# Designing an antibody Fv against a DUF721 domain-containing protein

The target was a DUF721 domain-containing protein from Spirochaetota: MRDEGTEKILEKLLARLHCDDSNPYASLHRQWMDIVGVDLIAHVKLADVKGHTLVVEVDHPAWSNLVLMRKKQIIGRVRSAFPALDIKLLQLRVTG

The starting Fv, numbered sequentially along each chain: VH: QVQLVQSGAEVKKPGASVKVSCKASGYTFTSHFIHWVRQAPGQGLEYMGWIFPNGGGTNYAQKFQGRVTMTRDTSISTVYMEVRRLRSDDTAVYYCATLPAGSGVWGQGTLVTVSS VL: DIVMTQSPSSLSASVGDRVTITCRASQNILISLHWYQHEPGKAPKLLIYAASKLQGGVTSRFSGSGSGTDFTLTISTLQPEDFATYYCLQTLDDSLTFGGGTKVDIK

In silico complex, binder last:
Amino acid sequence: MRDEGTEKILEKLLARLHCDDSNPYASLHRQWMDIVGVDLIAHVKLADVKGHTLVVEVDHPAWSNLVLMRKKQIIGRVRSAFPALDIKLLQLRVTG
Amino acid sequence: QVQLVQSGAEVKKPGASVKVSCKASGYTFTSHFIHWVRQAPGQGLEYMGWIFPNGGGTNYAQKFQGRVTMTRDTSISTVYMEVRRLRSDDTAVYYCATLPAGSGVWGQGTLVTVSS
Amino acid sequence: DIVMTQSPSSLSASVGDRVTITCRASQNILISLHWYQHEPGKAPKLLIYAASKLQGGVTSRFSGSGSGTDFTLTISTLQPEDFATYYCLQTLDDSLTFGGGTKVDIK
């Protein structure tokens, strides 16, 4: 059975995990809707971050052109939110 | 539930500056862009720009480049929007909002009156 | 900036009428178009997002259609609480722009 001191420590750790962006990949996934846009979120997923490249997947080739039209905006938003990742490029993949 | 609560009304003279605050609650502060929109009397909605509180990045609408600065204080879940070199046509209600992502939440608005 | 041309700028209608409001974008914005309702004294309220998707908690009397450059908001059966100003908003790029608004007044 945990004592009061133990519960406080666990509460602080849980609060840090929710409010702490030390894992930028997890944080990027949580914010992906604001980055890619509510209009594209259903078809455009963040697949990976490799070096300075966002790897983005679309569920149909038709969405590839739409993502490319927004490429500069998406990269800009990720650079603004996660400057330490220094994202420079976006790679598209189609999953079918 | 997400809420955005703004600072109170302000009266300013031309040439001064104003800084409006917008405090977020409901654990949305670092998850969404905070946008600023204004409405002058008898006019439509006018977009001003956004700040992404997580990294502090900003983007300003062309009309406001050079006159508007957006900042944040993550320790109190608050963003700020400052307009410098105020003119009488800056009189408006200023709103912060989570457009259009999230629940589309808007602050209650802050009336800024600029009168000579 | 992408210019959003909204029409009409105002209209008068009666309770029960079908109301149609349009927005035209100066370039292809795909489905990056959203509709807001703004009542005097209140903050704007999101009605429709991504051209056609109804926001949670919004009555199904509101519907949106269109893609590319031409978009329509429809109120199927106008109610007393629908007398307000309506705005479209484009979010294709980071400049975001509102239409000029359509004021819906009681006839």

Every structure and binding outcome here came from computation rather than experiment.

1. The first candidate was VL D93S/D94I, in CDR-L3. D93 only grazed target Q73, while D94 lay against Q73, hydrogen-bonded to it and formed a salt bridge with target R77. Predicted affinity after these mutations was greatly reduced, so the starting Fv remained the working design. No reliable pose emerged, plausibly because isoleucine could supply neither the charge nor the side-chain hydrogen bond.

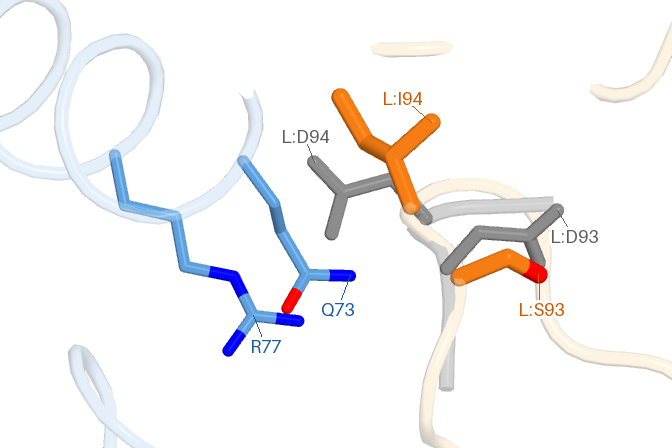
VL D93S/D94I overlaid on the earlier pose, with old side chains gray, new ones orange, and target Q73 and R77 blue. Only one of the repeated predictions is pictured each time, with dashes for its possible hydrogen bonds; the text follows the consensus of the predictions, so the two can differ.

2. Next came VL I31M/D94E. I31, in CDR-L1, rested against target D39, and D94 engaged target Q73 and R77. Computed against the working design, the outcome was negative for binding. The complex could not be modelled with confidence. Glutamate kept the charge but may have been too long, or the methionine may have fitted poorly.

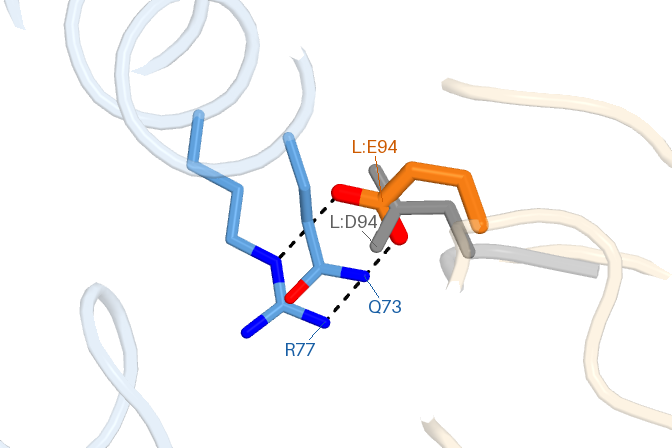
VL D94E with target Q73 and R77.

3. VH S31I was paired with VL T91I. The CDR-H1 serine skimmed target Q31 and D34, and the CDR-L3 threonine skimmed target R70 and Q73. This candidate was predicted to be a far worse binder than the working design. Its placement was uncertain, and perhaps one or both sites lacked room for a larger, nonpolar side chain.

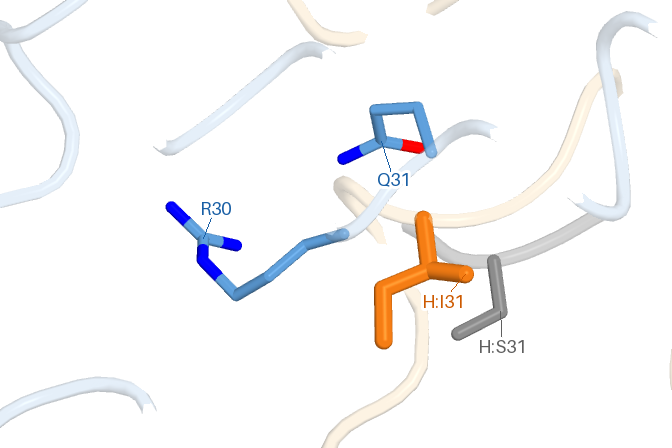
VH S31I with target R30 and Q31.

4. VH F52Y, in CDR-H2, came with VL I31N/H34S. F52 lay against target Q31 and A81, I31 met target D39, and H34 brushed target V38. Modelled affinity fell steeply. With no dependable pose, the added hydroxyl could not be separated from the two CDR-L1 mutations as the cause.

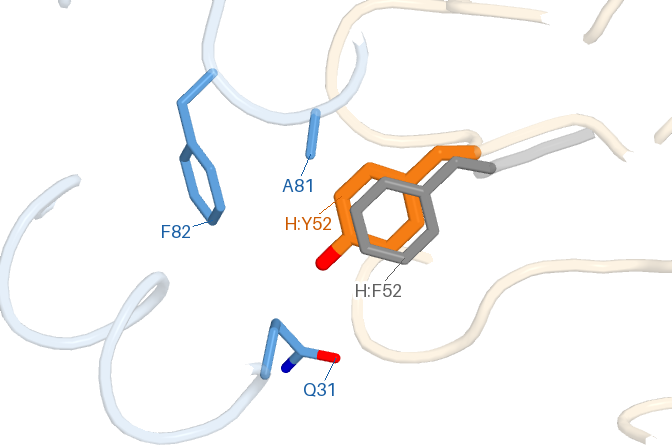
VH F52Y with target Q31, A81 and F82.

5. VH F52N/G55S replaced the ring lying against target Q31 and A81, along with a glycine that scarcely reached A81. The computed outcome was strongly positive for binding, and this became the working design. N52 hydrogen-bonded to target Q31, while S55 bonded to the backbone of target S80 and leaned on A81. A small polar residue may have suited Q31 better than a ring, though this comparison alone could not divide the credit.

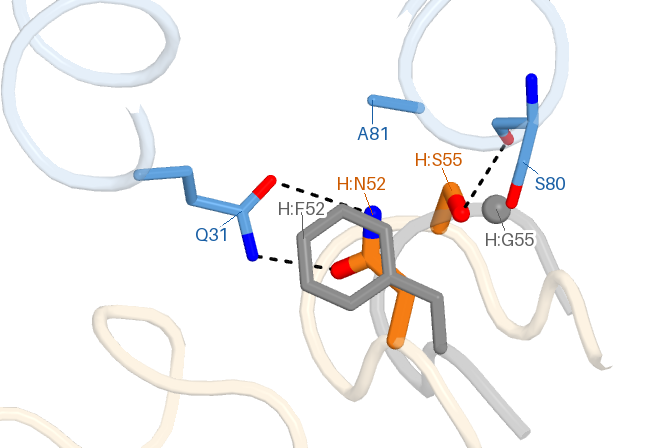
VH F52N/G55S with target Q31, S80 and A81.

6. VH F33N/N54L was combined with VL H34A. F33, in CDR-H1, pressed against target D34 and R77, its backbone bonding to D34. N54 lightly touched target S27, Q31 and F82, as VL H34 did target V38. The candidate was expected to bind far more weakly than the working design. It had no trustworthy pose. Losing the F33 ring was a plausible cause, since the other two residues made so little contact.

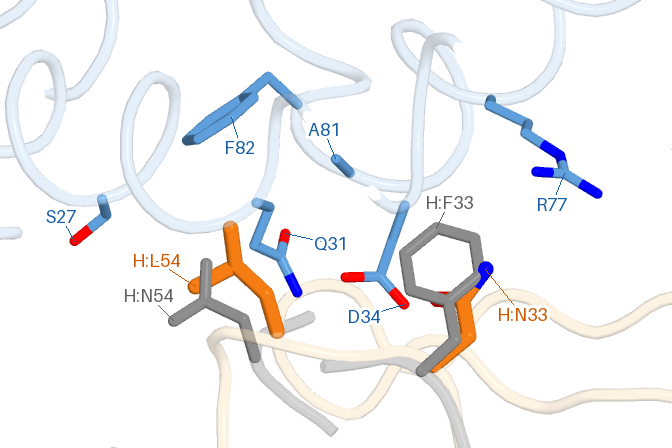
VH F33N/N54L overlaid on the earlier pose, with target S27, Q31, D34, R77, A81 and F82.

7. VL L30Q/D93K/D94Y followed. L30, in CDR-L1, sat against target L66 and M69, the D93 backbone bonded to target Q73, and D94 held target Q73 and R77. Predicted affinity dropped sharply. No clear pose was found. Making a hydrophobic contact polar could have hurt, as could removing two acids and adding a lysine near R77.

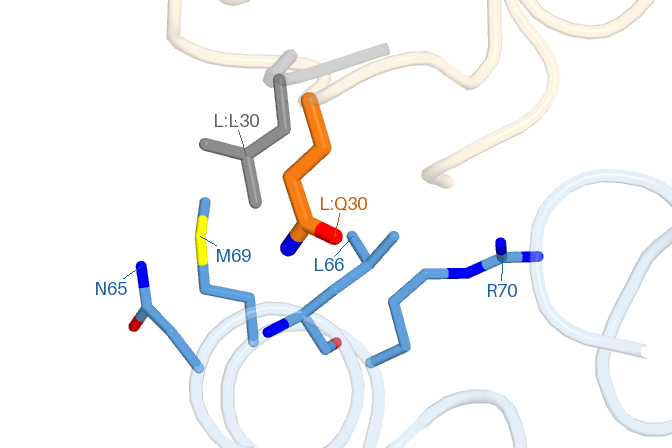
VL L30Q overlaid on the earlier pose, with target N65, L66, M69 and R70.

8. VL D94Q changed only the aspartate that engaged target Q73 and R77. Relative to the working design, the computed effect on binding was strongly negative. The pose was unreliable, but the loss belonged to this one position. Glutamine can form hydrogen bonds, so its missing charge or extra length probably mattered.

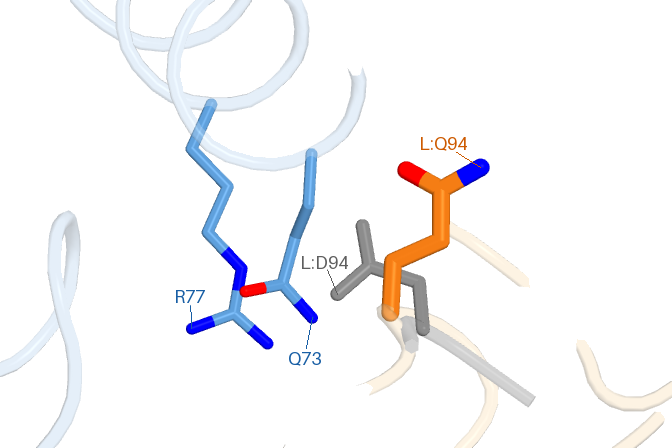
VL D94Q overlaid on the earlier pose, with target Q73 and R77.

9. VL D94N swapped that same partner of target Q73 and R77 for an amide of nearly equal size. It was modelled as a much poorer binder than the working design. Again there was no credible pose. With size preserved, the likeliest explanation was the lost salt bridge.

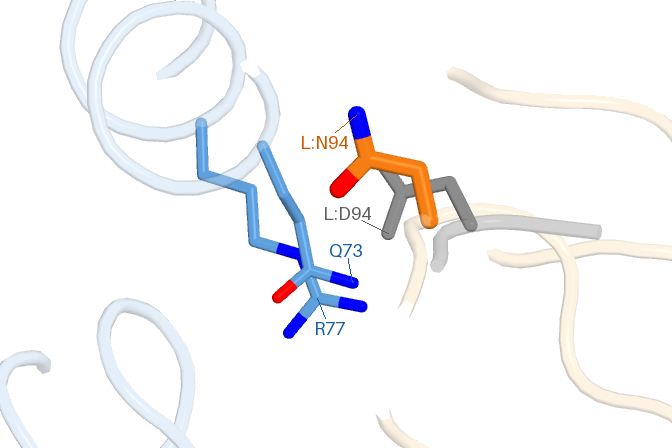
VL D94N overlaid on the earlier pose, with target Q73 and R77.

10. VH N52L came with VL I31L. N52 hydrogen-bonded to target Q31, and I31 lay against target D39 and W63. Expected affinity was reduced. L52 rested on target S80 and A81 without the hydrogen bond, L31 hardly reached D39, and VL L92 lost its contacts with target M69 and R70. The new nonpolar contact apparently did not repay these losses.

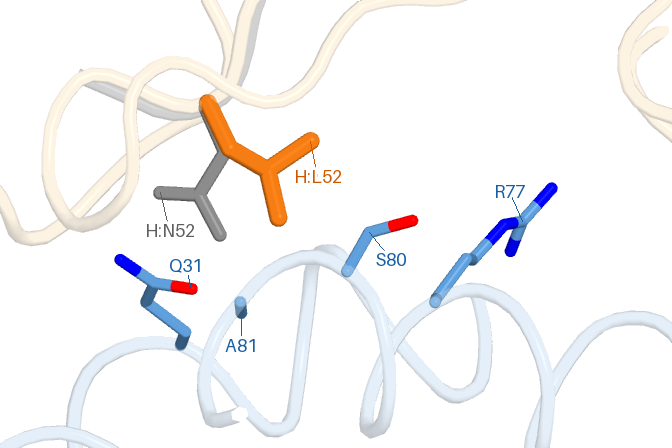
VH N52L with target Q31, R77, S80 and A81.

11. VH W50M joined VL L92I/D94N. W50, in CDR-H2, lay on target R77 and S80. L92 touched target M69 and bonded through its backbone to target R70 and Q73, while D94 held Q73 and R77. The computed comparison with the working design was negative for binding. M50 only grazed R77, I92 leaned on R70 and kept the Q73 bond, and N94 hydrogen-bonded to R77. Losing the ring and the charge probably contributed, but the contacts did not explain why the loss was milder than with D94N alone.

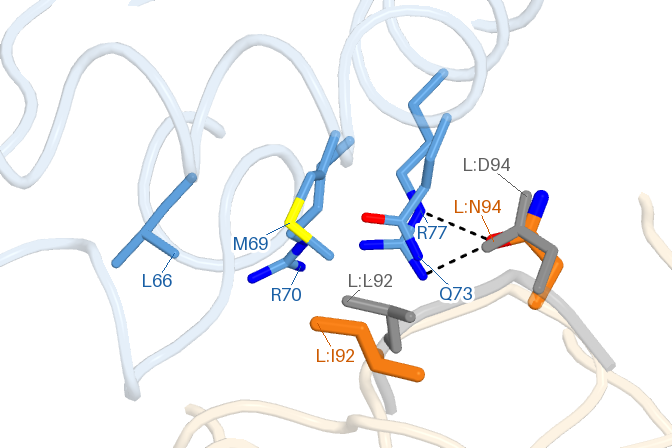
VL L92I/D94N with target L66, M69, R70, Q73 and R77.

12. VH H32Y replaced a CDR-H1 histidine that sat against target D34 and hydrogen-bonded to it. The candidate was predicted to bind far less well than the working design. It could not be placed reliably. Tyrosine may have been too long to reproduce the histidine's fit.

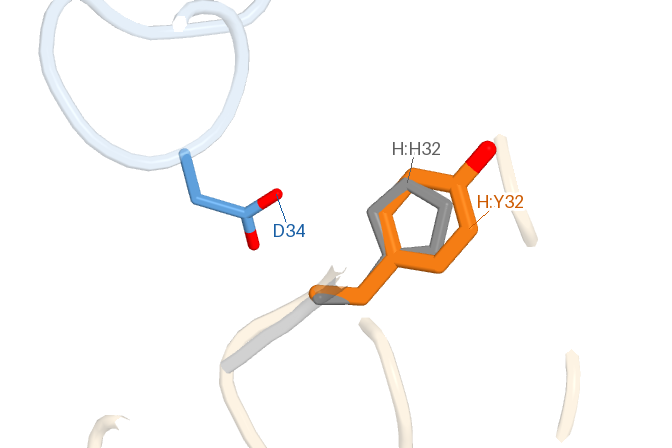
VH H32Y overlaid on the earlier pose, with target D34.

13. VH N54Q accompanied VL S32I/L96M. N54 brushed target S27, Q31 and F82, S32 in CDR-L1 hydrogen-bonded to target D39, and L96 in CDR-L3 grazed target R77. Modelled affinity was greatly reduced. No convincing pose resulted. S32I was a natural suspect, since it removed a hydroxyl paired with a carboxylate, but it was not tested alone.

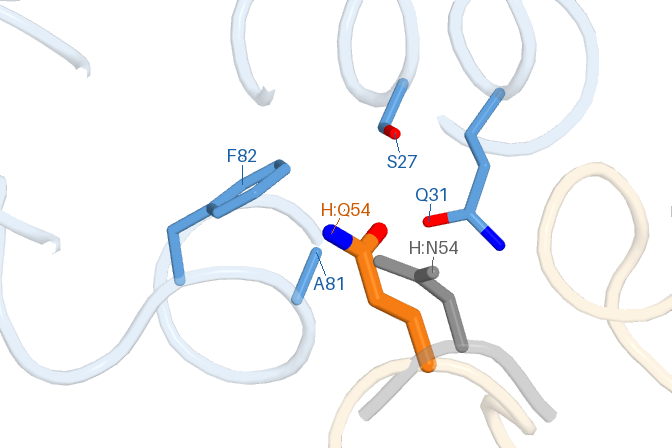
VH N54Q overlaid on the earlier pose, with target S27, Q31, A81 and F82.

14. VH S55G restored glycine where serine had bonded to the target S80 backbone and touched A81. The computed outcome was positive for binding, making this the working design. G55 made little contact, but VH N52 gained a hydrogen bond to S80, and VH F33 and N54 settled against target Q31. Meanwhile VL I31 lost contact with target W63, and VL L92 with target M69 and R70. Glycine may have let CDR-H2 seat better. VH F52N was now the only difference from the start, so it accounted for the gain so far.

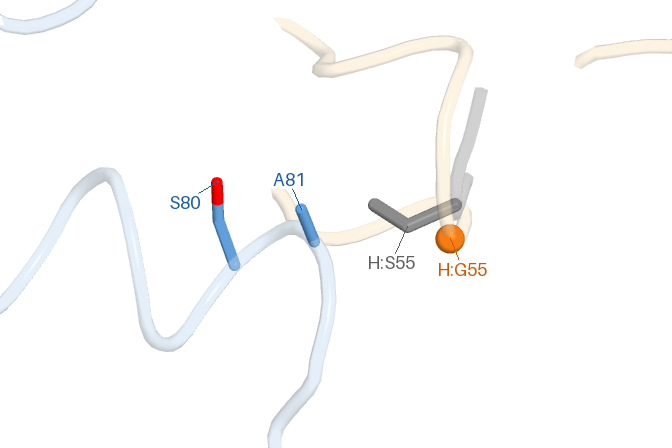
VH S55G with target S80 and A81.

15. VH N54I/G102S came with VL D93N. N54 rested on target Q31, G102 in CDR-H3 skimmed target M33, and D93 skimmed target Q73. This candidate was predicted to be a better binder than the working design and replaced it. I54 nestled against target S27, Q31, A81 and F82, and VH N52 gained contact with A81. S102 had no consistent target partner, and N93 only brushed target Q73 and R77. Nonpolar packing by isoleucine was the likeliest contributor, although no candidate isolated it.

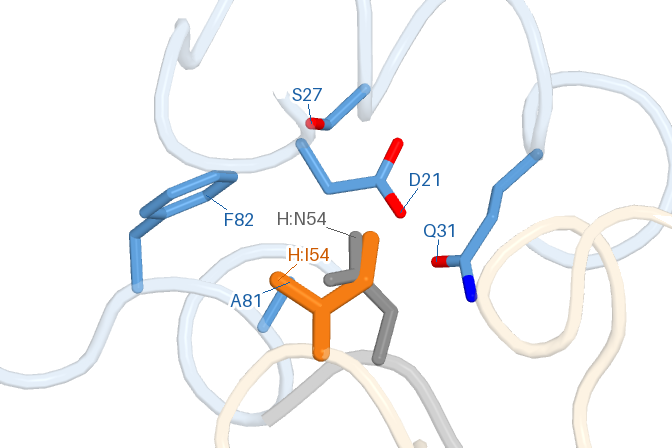
VH N54I with target D21, S27, Q31, A81 and F82.

16. VH F33Y/G57L altered the ring lying against target Q31, D34 and R77, and a CDR-H2 glycine bonded backbone to backbone with target S80. Predicted affinity fell a long way. The pose was unresolved. The hydroxyl may have crowded the ring's site, or leucine may have distorted the loop.

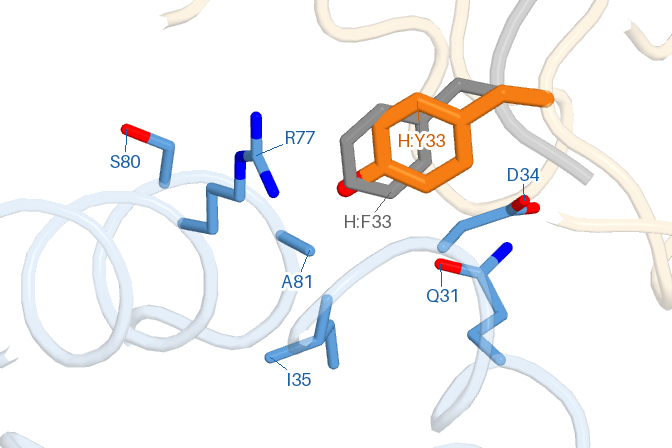
VH F33Y with target Q31, D34, I35, R77, S80 and A81.

The best design was candidate 15, which carried VH F52N/N54I/G102S and VL D93N, had a confidently modelled interface, and was predicted to bind far better than the start: VH: QVQLVQSGAEVKKPGASVKVSCKASGYTFTSHFIHWVRQAPGQGLEYMGWINPIGGGTNYAQKFQGRVTMTRDTSISTVYMEVRRLRSDDTAVYYCATLPASSGVWGQGTLVTVSS VL: DIVMTQSPSSLSASVGDRVTITCRASQNILISLHWYQHEPGKAPKLLIYAASKLQGGVTSRFSGSGSGTDFTLTISTLQPEDFATYYCLQTLNDSLTFGGGTKVDIK

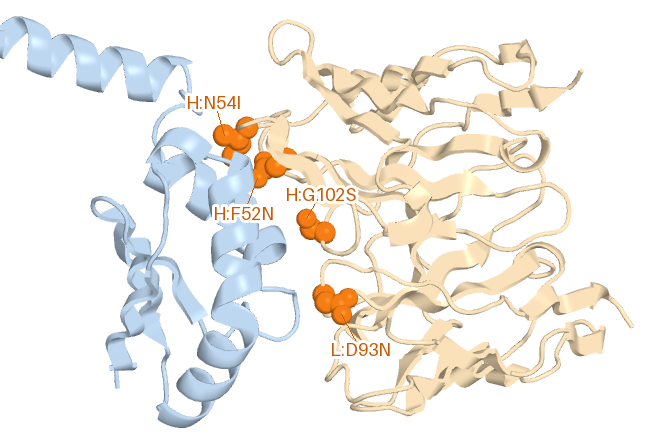
The final complex, with the target pale blue, the binder pale orange, and side chains that differ from the start as orange spheres.

Against this target, the predictions favored asparagine at VH 52, hydrogen-bonding to the helical target residues Q31 and S80, with glycine rather than serine at VH 55. They also favored aspartate at VL 94, beside target Q73 and paired with R77. Every candidate that replaced it fared worse. Histidine was preferred to tyrosine at VH 32, although it was not among the final interface contacts.

Other preferences rested on combined mutations and were less certain. These were a branched hydrophobic residue at VH 54 against target A81 and F82, the rings of VH F33 and W50 against target R77, and glycine at VH 57 beside target S80. At target D39, the predictions favored isoleucine at VL 31 and a serine hydroxyl at VL 32. They argued against neutralizing VL 94, removing the rings at VH 33 and 50, and putting bulky nonpolar residues at VL 32 or VH 57, where small ones made hydrogen bonds.